# Mutating a nanobody against archaeal fibrillarin

The target is the rRNA 2'-O-methyltransferase fibrillarin from Methanosarcinales: MKMRGSKSKRSKFLSLIEKNPRVIRDMGEGAKILYLGAGAGTTLRFMLELIPHSHVYAVEIAPKPMRRLLSLFKGNERVIPILEDANHPERYSGIVEKVDMIYQDVAQPNQADIAIKNARYFLDRGLLIMMCKLKSIDFSAPHSKIVNEVRRELEEEFKIDEVIKLPYHKDHVCFVARRRYDEDSGA

The starting binder is a 119-residue nanobody: QVQLAETGGGLVQPGGARTLSCAASESISSLFVMGWYRQAPGKPRELVAEIYSDGSEYYGDSLKGRFTISRDNAANTVNLQMNNLAPEDTALYYCNARDVDEYGVRIYWGQGTQVTVSS

The two are predicted to dock like this:
Amino acid sequence: MKMRGSKSKRSKFLSLIEKNPRVIRDMGEGAKILYLGAGAGTTLRFMLELIPHSHVYAVEIAPKPMRRLLSLFKGNERVIPILEDANHPERYSGIVEKVDMIYQDVAQPNQADIAIKNARYFLDRGLLIMMCKLKSIDFSAPHSKIVNEVRRELEEEFKIDEVIKLPYHKDHVCFVARRRYDEDSGA
Amino acid sequence: QVQLAETGGGLVQPGGARTLSCAASESISSLFVMGWYRQAPGKPRELVAEIYSDGSEYYGDSLKGRFTISRDNAANTVNLQMNNLAPEDTALYYCNARDVDEYGVRIYWGQGTQVTVSS
Repeated sequence: MKMRGSKSKRSKFLSLIEKNPRVIRDMGEGAKILYLGAGAGTTLRFMLELIPHSHVYAVEIAPKPMRRLLSLFKGNERVIPILEDANHPERYSGIVEKVDMIYQDVAQPNQADIAIKNARYFLDRGLLIMMCKLKSIDFSAPHSKIVNEVRRELEEEFKIDEVIKLPYHKDHVCFVARRRYDEDSGA
Repeated sequence: QVQLAETGGGLVQPGGARTLSCAASESISSLFVMGWYRQAPGKPRELVAEIYSDGSEYYGDSLKGRFTISRDNAANTVNLQMNNLAPEDTALYYCNARDVDEYGVRIYWGQGTQVTVSS
């Protein structure tokens, strides 16, 4: 049995990946990941375990989670911690290289805007994985309306491949999208 | 608890071929990913090849297309076909499996099987 005790916290990332290995299977060649909203690093640890060649720029705004993340990854050259606000990619543009994936898990109503701004700086080609708690965007709106509005915003810069409902995380969906380029350049 | 057992190691002449096999104590179709790592003396352990639960494969950069990973569901093994072996392929080869649920990642290692390439 894979179940843990009731005190264990289910990971949104692992819930996605367990049923959707395709999300990370193409990341195998020294993948560079920009992780927006890294928190205390629990999900980051799983990411490094599942994508063993990856290097991760871990952006977190809050000092307390960042201190725990720093402790957890002390001496780990695959992790570059960044104490910054993901709304302001210009503030870390001198640190972050072009990446193969943006993994975003932020609790803000402007989630699509954050993803777009960071993609313009750091994601030429590659994947966006955006964990979206729908009630953080609009507490009272129907889920389908919120999903459609987020989709419309993301489609300015991305082609949406999938919107995946997370089985163990109520009111969450995951947007899987690729940076849109040749199709929209029209030239 | 998954147990992994490697077979197929041994002495091989340069240019030769060898198949490594990894048997698992659980159905290999239920594991998220299985694969092979190797470690030569004095060097870090490196990824050789992986096969995911959906059948997709990944190969480490150092292989130059000489190695092929595959599943054998009837034998419940994951196999590594190694061709055109050279002295730089001399290493202890480890089977690895990772299983995933919503709470964590579990990582399993075999004991390793030695492959030695010498003239």

Numbering is sequential along each chain and follows no antibody scheme. Every structure and binding effect here is computed rather than measured.

The target's helices offer a hydrophobic surface, including L14, I17, P21, I24, F46 and L50, bordered by charged residues such as E18, R25 and E49. A basic loop around target R10 lies nearby. The nanobody meets the helices with F32 from CDR1 and V100 and V105 from CDR3, while its E102 and Y103 engage the loop. Its CDR2 lies against target P21, R25 and G28.

## 1. S56T

In the starting design, our first parent, S56 of CDR2 rests against target R25. Changing it to threonine is predicted to be very damaging, and the variant cannot be placed reliably on the target. Threonine adds only a methyl group, so this position may have little tolerance for bulk.

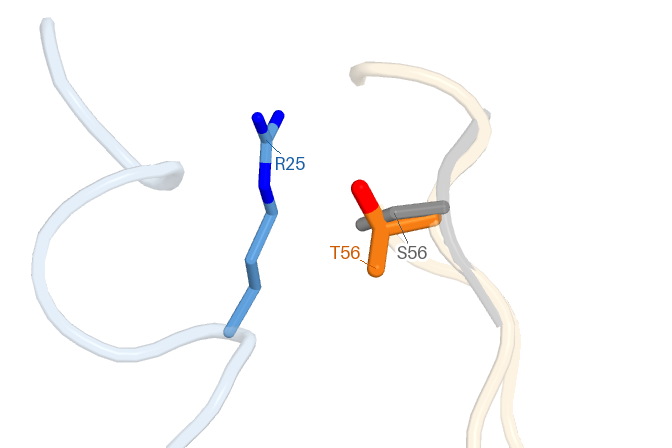
S56T overlaid on the parent's pose beside target R25, with the old side chain gray, the new one orange and the target blue. The close-ups each come from a single predicted structure, whose polar contacts are dashed; a bond that most other predictions lack is treated as absent in the text.

## 2. V105H

Binder V105 sits among target L14, F46, E49 and L50. With histidine here, predicted binding is much weaker, and no dependable complex emerges. A larger, polar ring probably suits this mostly hydrophobic patch less well than compact valine.

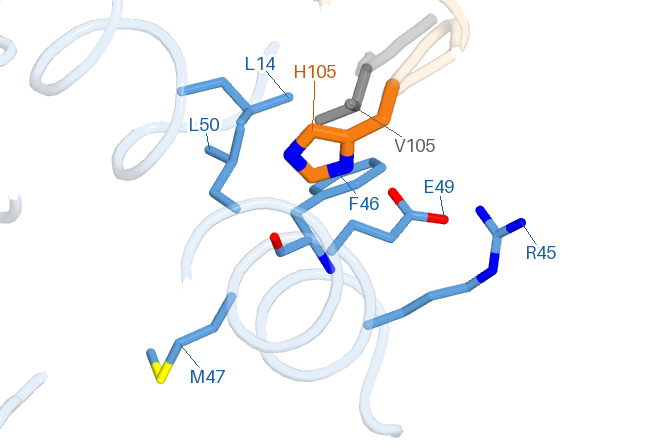
V105H overlaid on the parent's pose, near target L14, F46, E49 and L50.

## 3. S30T/V100M/D101G

Binder S30 has no consistent target contact, V100 lies against target L14 and E18, and D101 grazes target K2, L14 and E18. The variant scores far below the parent, and its placement is uncertain. Methionine might crowd the helix, or glycine might loosen CDR3, but the effects cannot be separated.

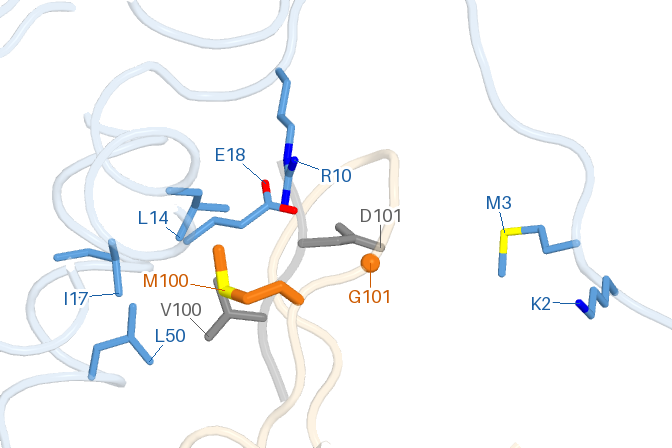
V100M and D101G, with target residues including L14, I17 and E18.

## 4. Y52T/D101Y/V105F

Of these binder positions, only V105 is well engaged, beside target F46 and L50; D101 is peripheral and Y52 makes no lasting contact. The calculation strongly disfavors the combination and finds no convincing arrangement. As with V105H, a ring at 105 may be too bulky, although either other mutation could contribute.

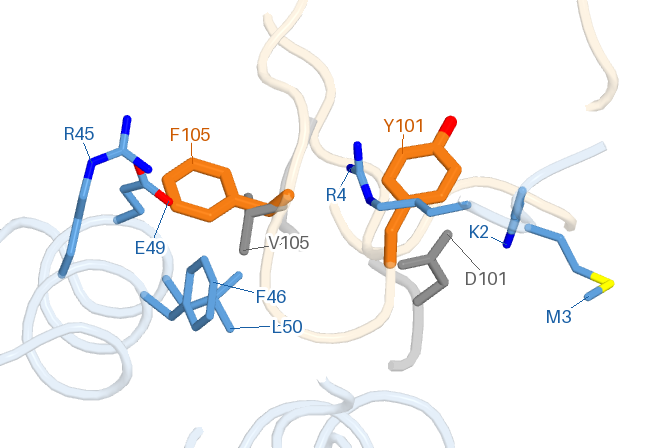
V105F and D101Y overlaid on the parent's pose, near target K2, F46, E49 and L50.

## 5. G104Q

Binder G104, in CDR3, brushes target L14 and F46. Glutamine is predicted to be tolerated, scoring about level with the parent, and is not carried forward. It only skims those residues and target K7, suggesting room for a side chain. Elsewhere, binder R98 gains a hydrogen bond to the target E49 backbone, while binder D54 loses its packing against target P21.

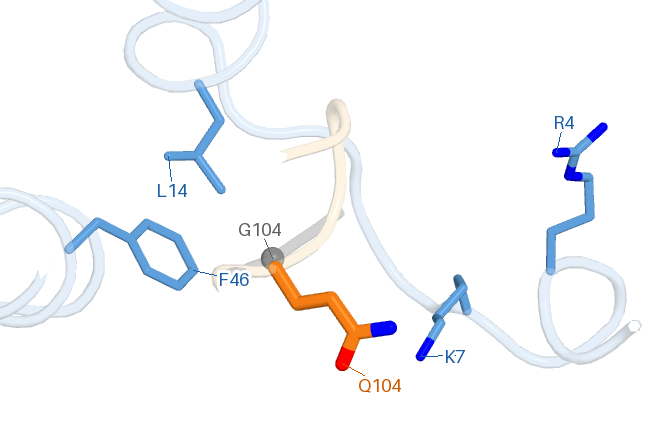
G104Q with target R4, K7, L14 and F46.

## 6. E102D

Binder E102 contacts target R10 and Y168, forming a salt bridge with R10 and a backbone-to-backbone hydrogen bond with target S11. It also lies near the like-charged target E18. Shortening it to aspartate leaves predicted binding about the same, so the parent stays. Aspartate keeps these interactions and adds a hydrogen bond to target S15, but any repulsion from E18 presumably remains.

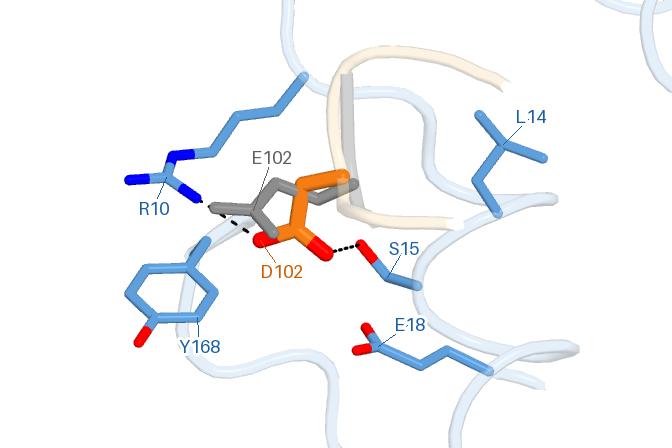
E102D with target R10, S15, E18 and Y168.

## 7. D54S/S56W/R98I

Binder D54 meets target P21, S56 meets target R25, and R98 lightly touches target E49, L50 and P52. This variant is a poorer predicted binder, with no trustworthy model of its contacts. Tryptophan may be too large at 56, consistent with S56T, though that mutation is not isolated here.

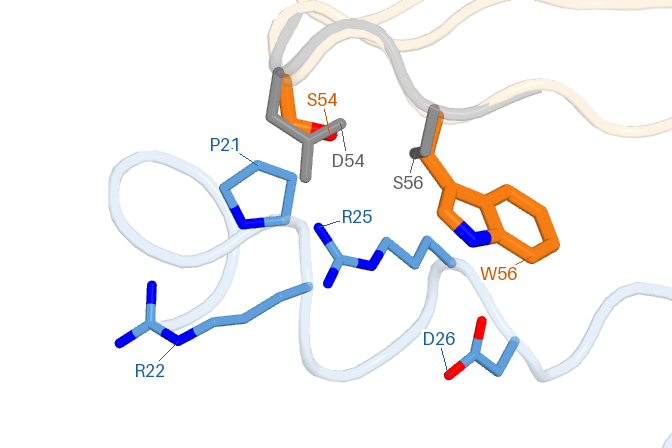
S56W and D54S overlaid on the parent's pose, near target P21, R22, R25 and D26.

## 8. S56R

Arginine replaces the binder serine beside target R25. The variant scores below the parent and settles into no clear binding position. Bulk is again a plausible cause, perhaps compounded by bringing two positive charges together.

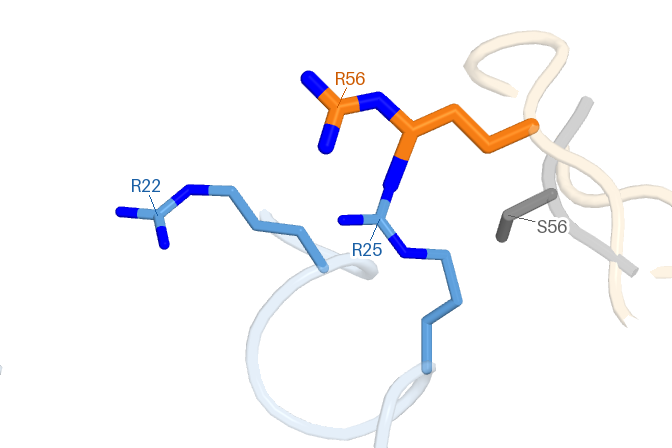
S56R with target R22 and R25.

## 9. D54F/D101T/E102S

Three acidic binder residues change: D54 on target P21, the peripheral D101, and E102 near target R10 and E18. Predicted binding is much stronger, and this variant becomes the parent.

F54 spreads across target P21, R22, I24 and R25, plausibly burying more nonpolar surface than aspartate could. T101 remains peripheral. S102 gives up the salt bridge but hydrogen-bonds to target R10, keeps the backbone bond to target S11, and adds one from its own backbone to target E18. Removing negative charge near E18 probably helps, though no single mutation can take the credit.

Elsewhere, binder V100 reaches target I17 and binder Y58 hydrogen-bonds to the target M27 backbone. Binder S56, V105 and I107 lose their packing against target R25, L14 and E49, respectively.

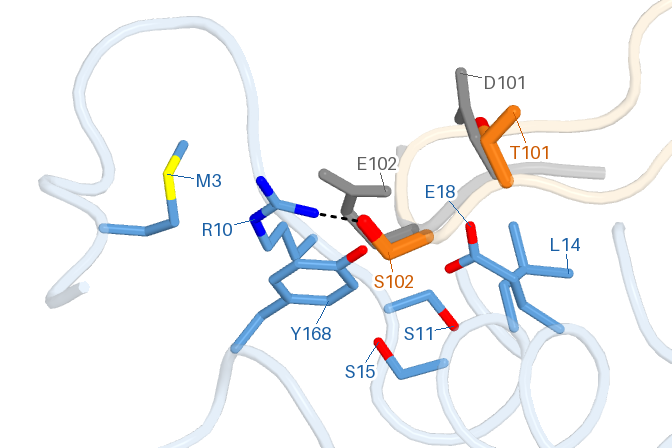
E102S and D101T with target R10, S11, S15, E18 and Y168.

## 10. G104R

In the new parent, G104 still only brushes target L14 and F46. Arginine is predicted to be highly advantageous and is carried forward.

Its own contacts are as slight as glycine's and do not explain the gain. The differences lie elsewhere: binder framework residue L47 meets target H53, and binder E50 lies against target P52 and hydrogen-bonds to H53. Binder Y58 loses its bond to target M27. The nanobody may be seated a little differently, with contacts that G104Q did not bring.

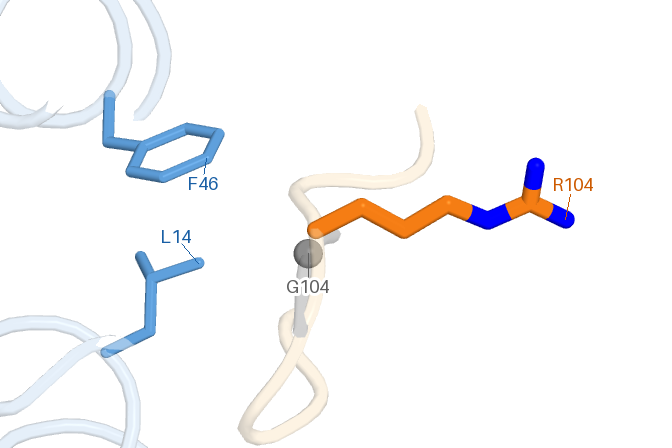
G104R with target L14 and F46.

## 11. S56D

Binder S56 now only grazes target R25. The aspartate variant is a far poorer predicted binder than the parent. It docks differently, with D56 against target K2 and M3 and hydrogen-bonded to the M3 backbone. Although a salt bridge to target R25 might seem attractive, the substitutions at 56 together suggest that small size matters more than charge.

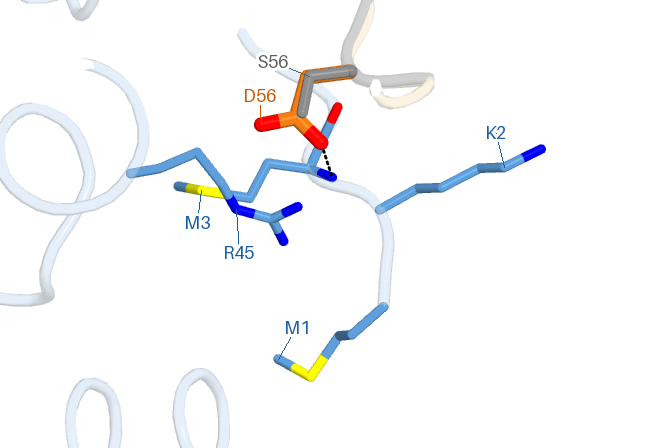
S56D with the parent overlaid on the variant's pose, near target M1, K2, M3 and R45.

## 12. Y52F/R104H/V105M

In the parent, Y52 contacts target H53, R104 skims target L14 and F46, and V105 sits against target F46, E49 and L50. Together the mutations are predicted to be very damaging, leaving the complex poorly defined. Methionine may be another oversized replacement at 105, but losing the arginine or the tyrosine hydroxyl could also matter.

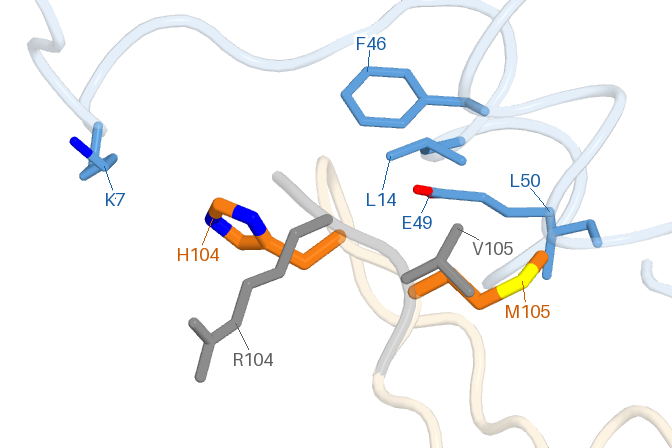
V105M and R104H overlaid on the parent's pose, near target L14, F46, E49 and L50.

## 13. Y52F/F54N/S102D

Binder Y52 touches target H53, F54 covers the helix around target P21, and S102 hydrogen-bonds to target R10, S11 and E18. The variant scores far below the parent and cannot be docked with confidence. It removes the ring at 54 and restores an acid near target E18, plausibly undoing the gains of variant 9. Y52F, shared with variant 12, may also contribute.

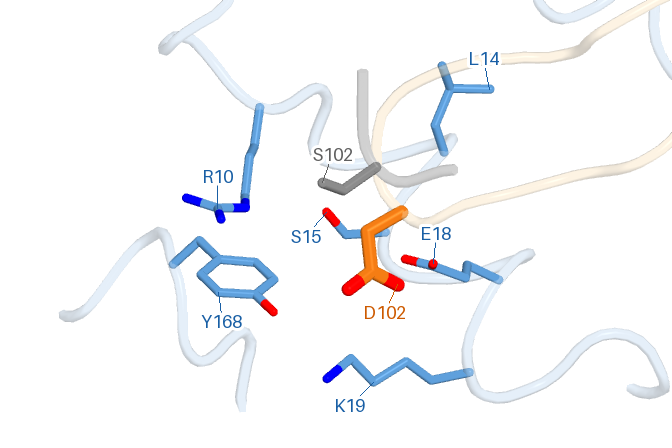
S102D overlaid on the parent's pose, near target R10, S15, E18 and Y168.

## 14. E50R

Binder E50 rests against target P52 and H53 and hydrogen-bonds to the histidine. Reversing its charge is disfavored by the calculation, and the parent stays.

R50 keeps contact with target P52 and forms a salt bridge with target E29, and both it and binder Y52 hydrogen-bond to the target L50 backbone. However, binder positions 47 and 50 lose their hold on target H53, and binder R98 loses its packing against P52. These losses apparently outweigh the new polar bonds.

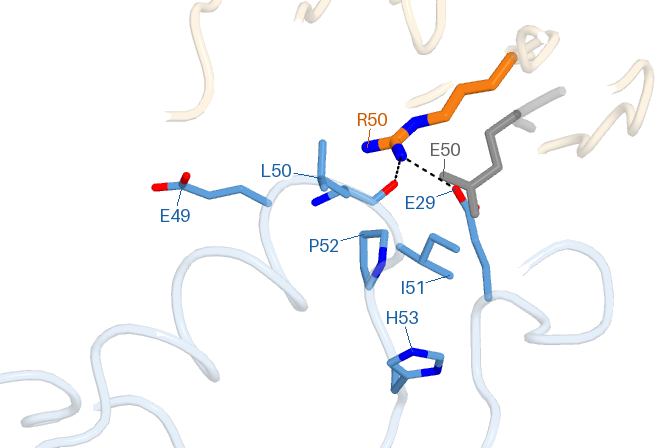
E50R with target E29, L50, P52 and H53.

## 15. Y58S

Binder Y58 lies against target E29 and H53. With serine in its place, predicted binding is much weaker and no reliable arrangement is found. The aromatic ring probably supplies packing that serine is too short to replace.

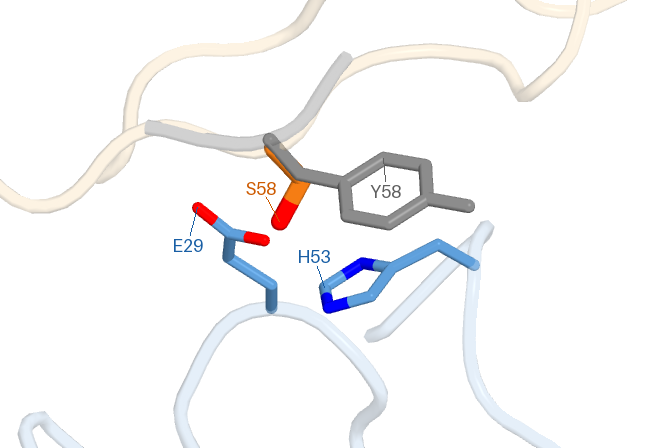
Y58S overlaid on the parent's pose, near target E29 and H53.

## What the predictions favor

The best design is variant 10, which carries D54F/D101T/E102S/G104R, has a confidently modelled interface and scores far above the start: QVQLAETGGGLVQPGGARTLSCAASESISSLFVMGWYRQAPGKPRELVAEIYSFGSEYYGDSLKGRFTISRDNAANTVNLQMNNLAPEDTALYYCNARDVTSYRVRIYWGQGTQVTVSS

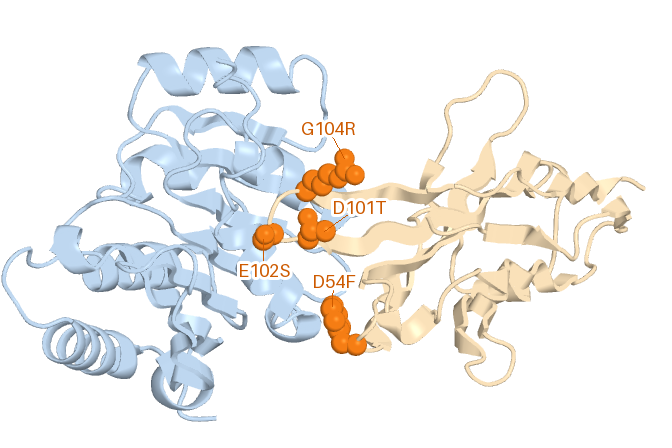
The final complex, with the target pale blue, the binder pale orange and the side chains that differ from the start as orange spheres.

On the target's helices, the predictions favor hydrophobic side chains: aromatic binder F32 and F54 around target P21 and I24, and compact binder V100 and V105 around target L50. At the basic loop, they favor a small, neutral hydrogen-bonding residue at binder 102, beside Y103. Arginine is favored at 104, for reasons its contacts leave open. Around target H53, the preferred design uses binder L47, E50, Y52 and Y58, with single mutations supporting glutamate at 50 and tyrosine at 58. Binder F32 and Y103 were never varied, and F54 and S102 arrived together, so their individual importance is inferred.

The calculations argue against enlarging binder S56 or V105, stripping the ring from Y58, or reversing the charge of E50. More tentatively, they favor keeping acidic side chains away from target E18, even at the cost of a salt bridge.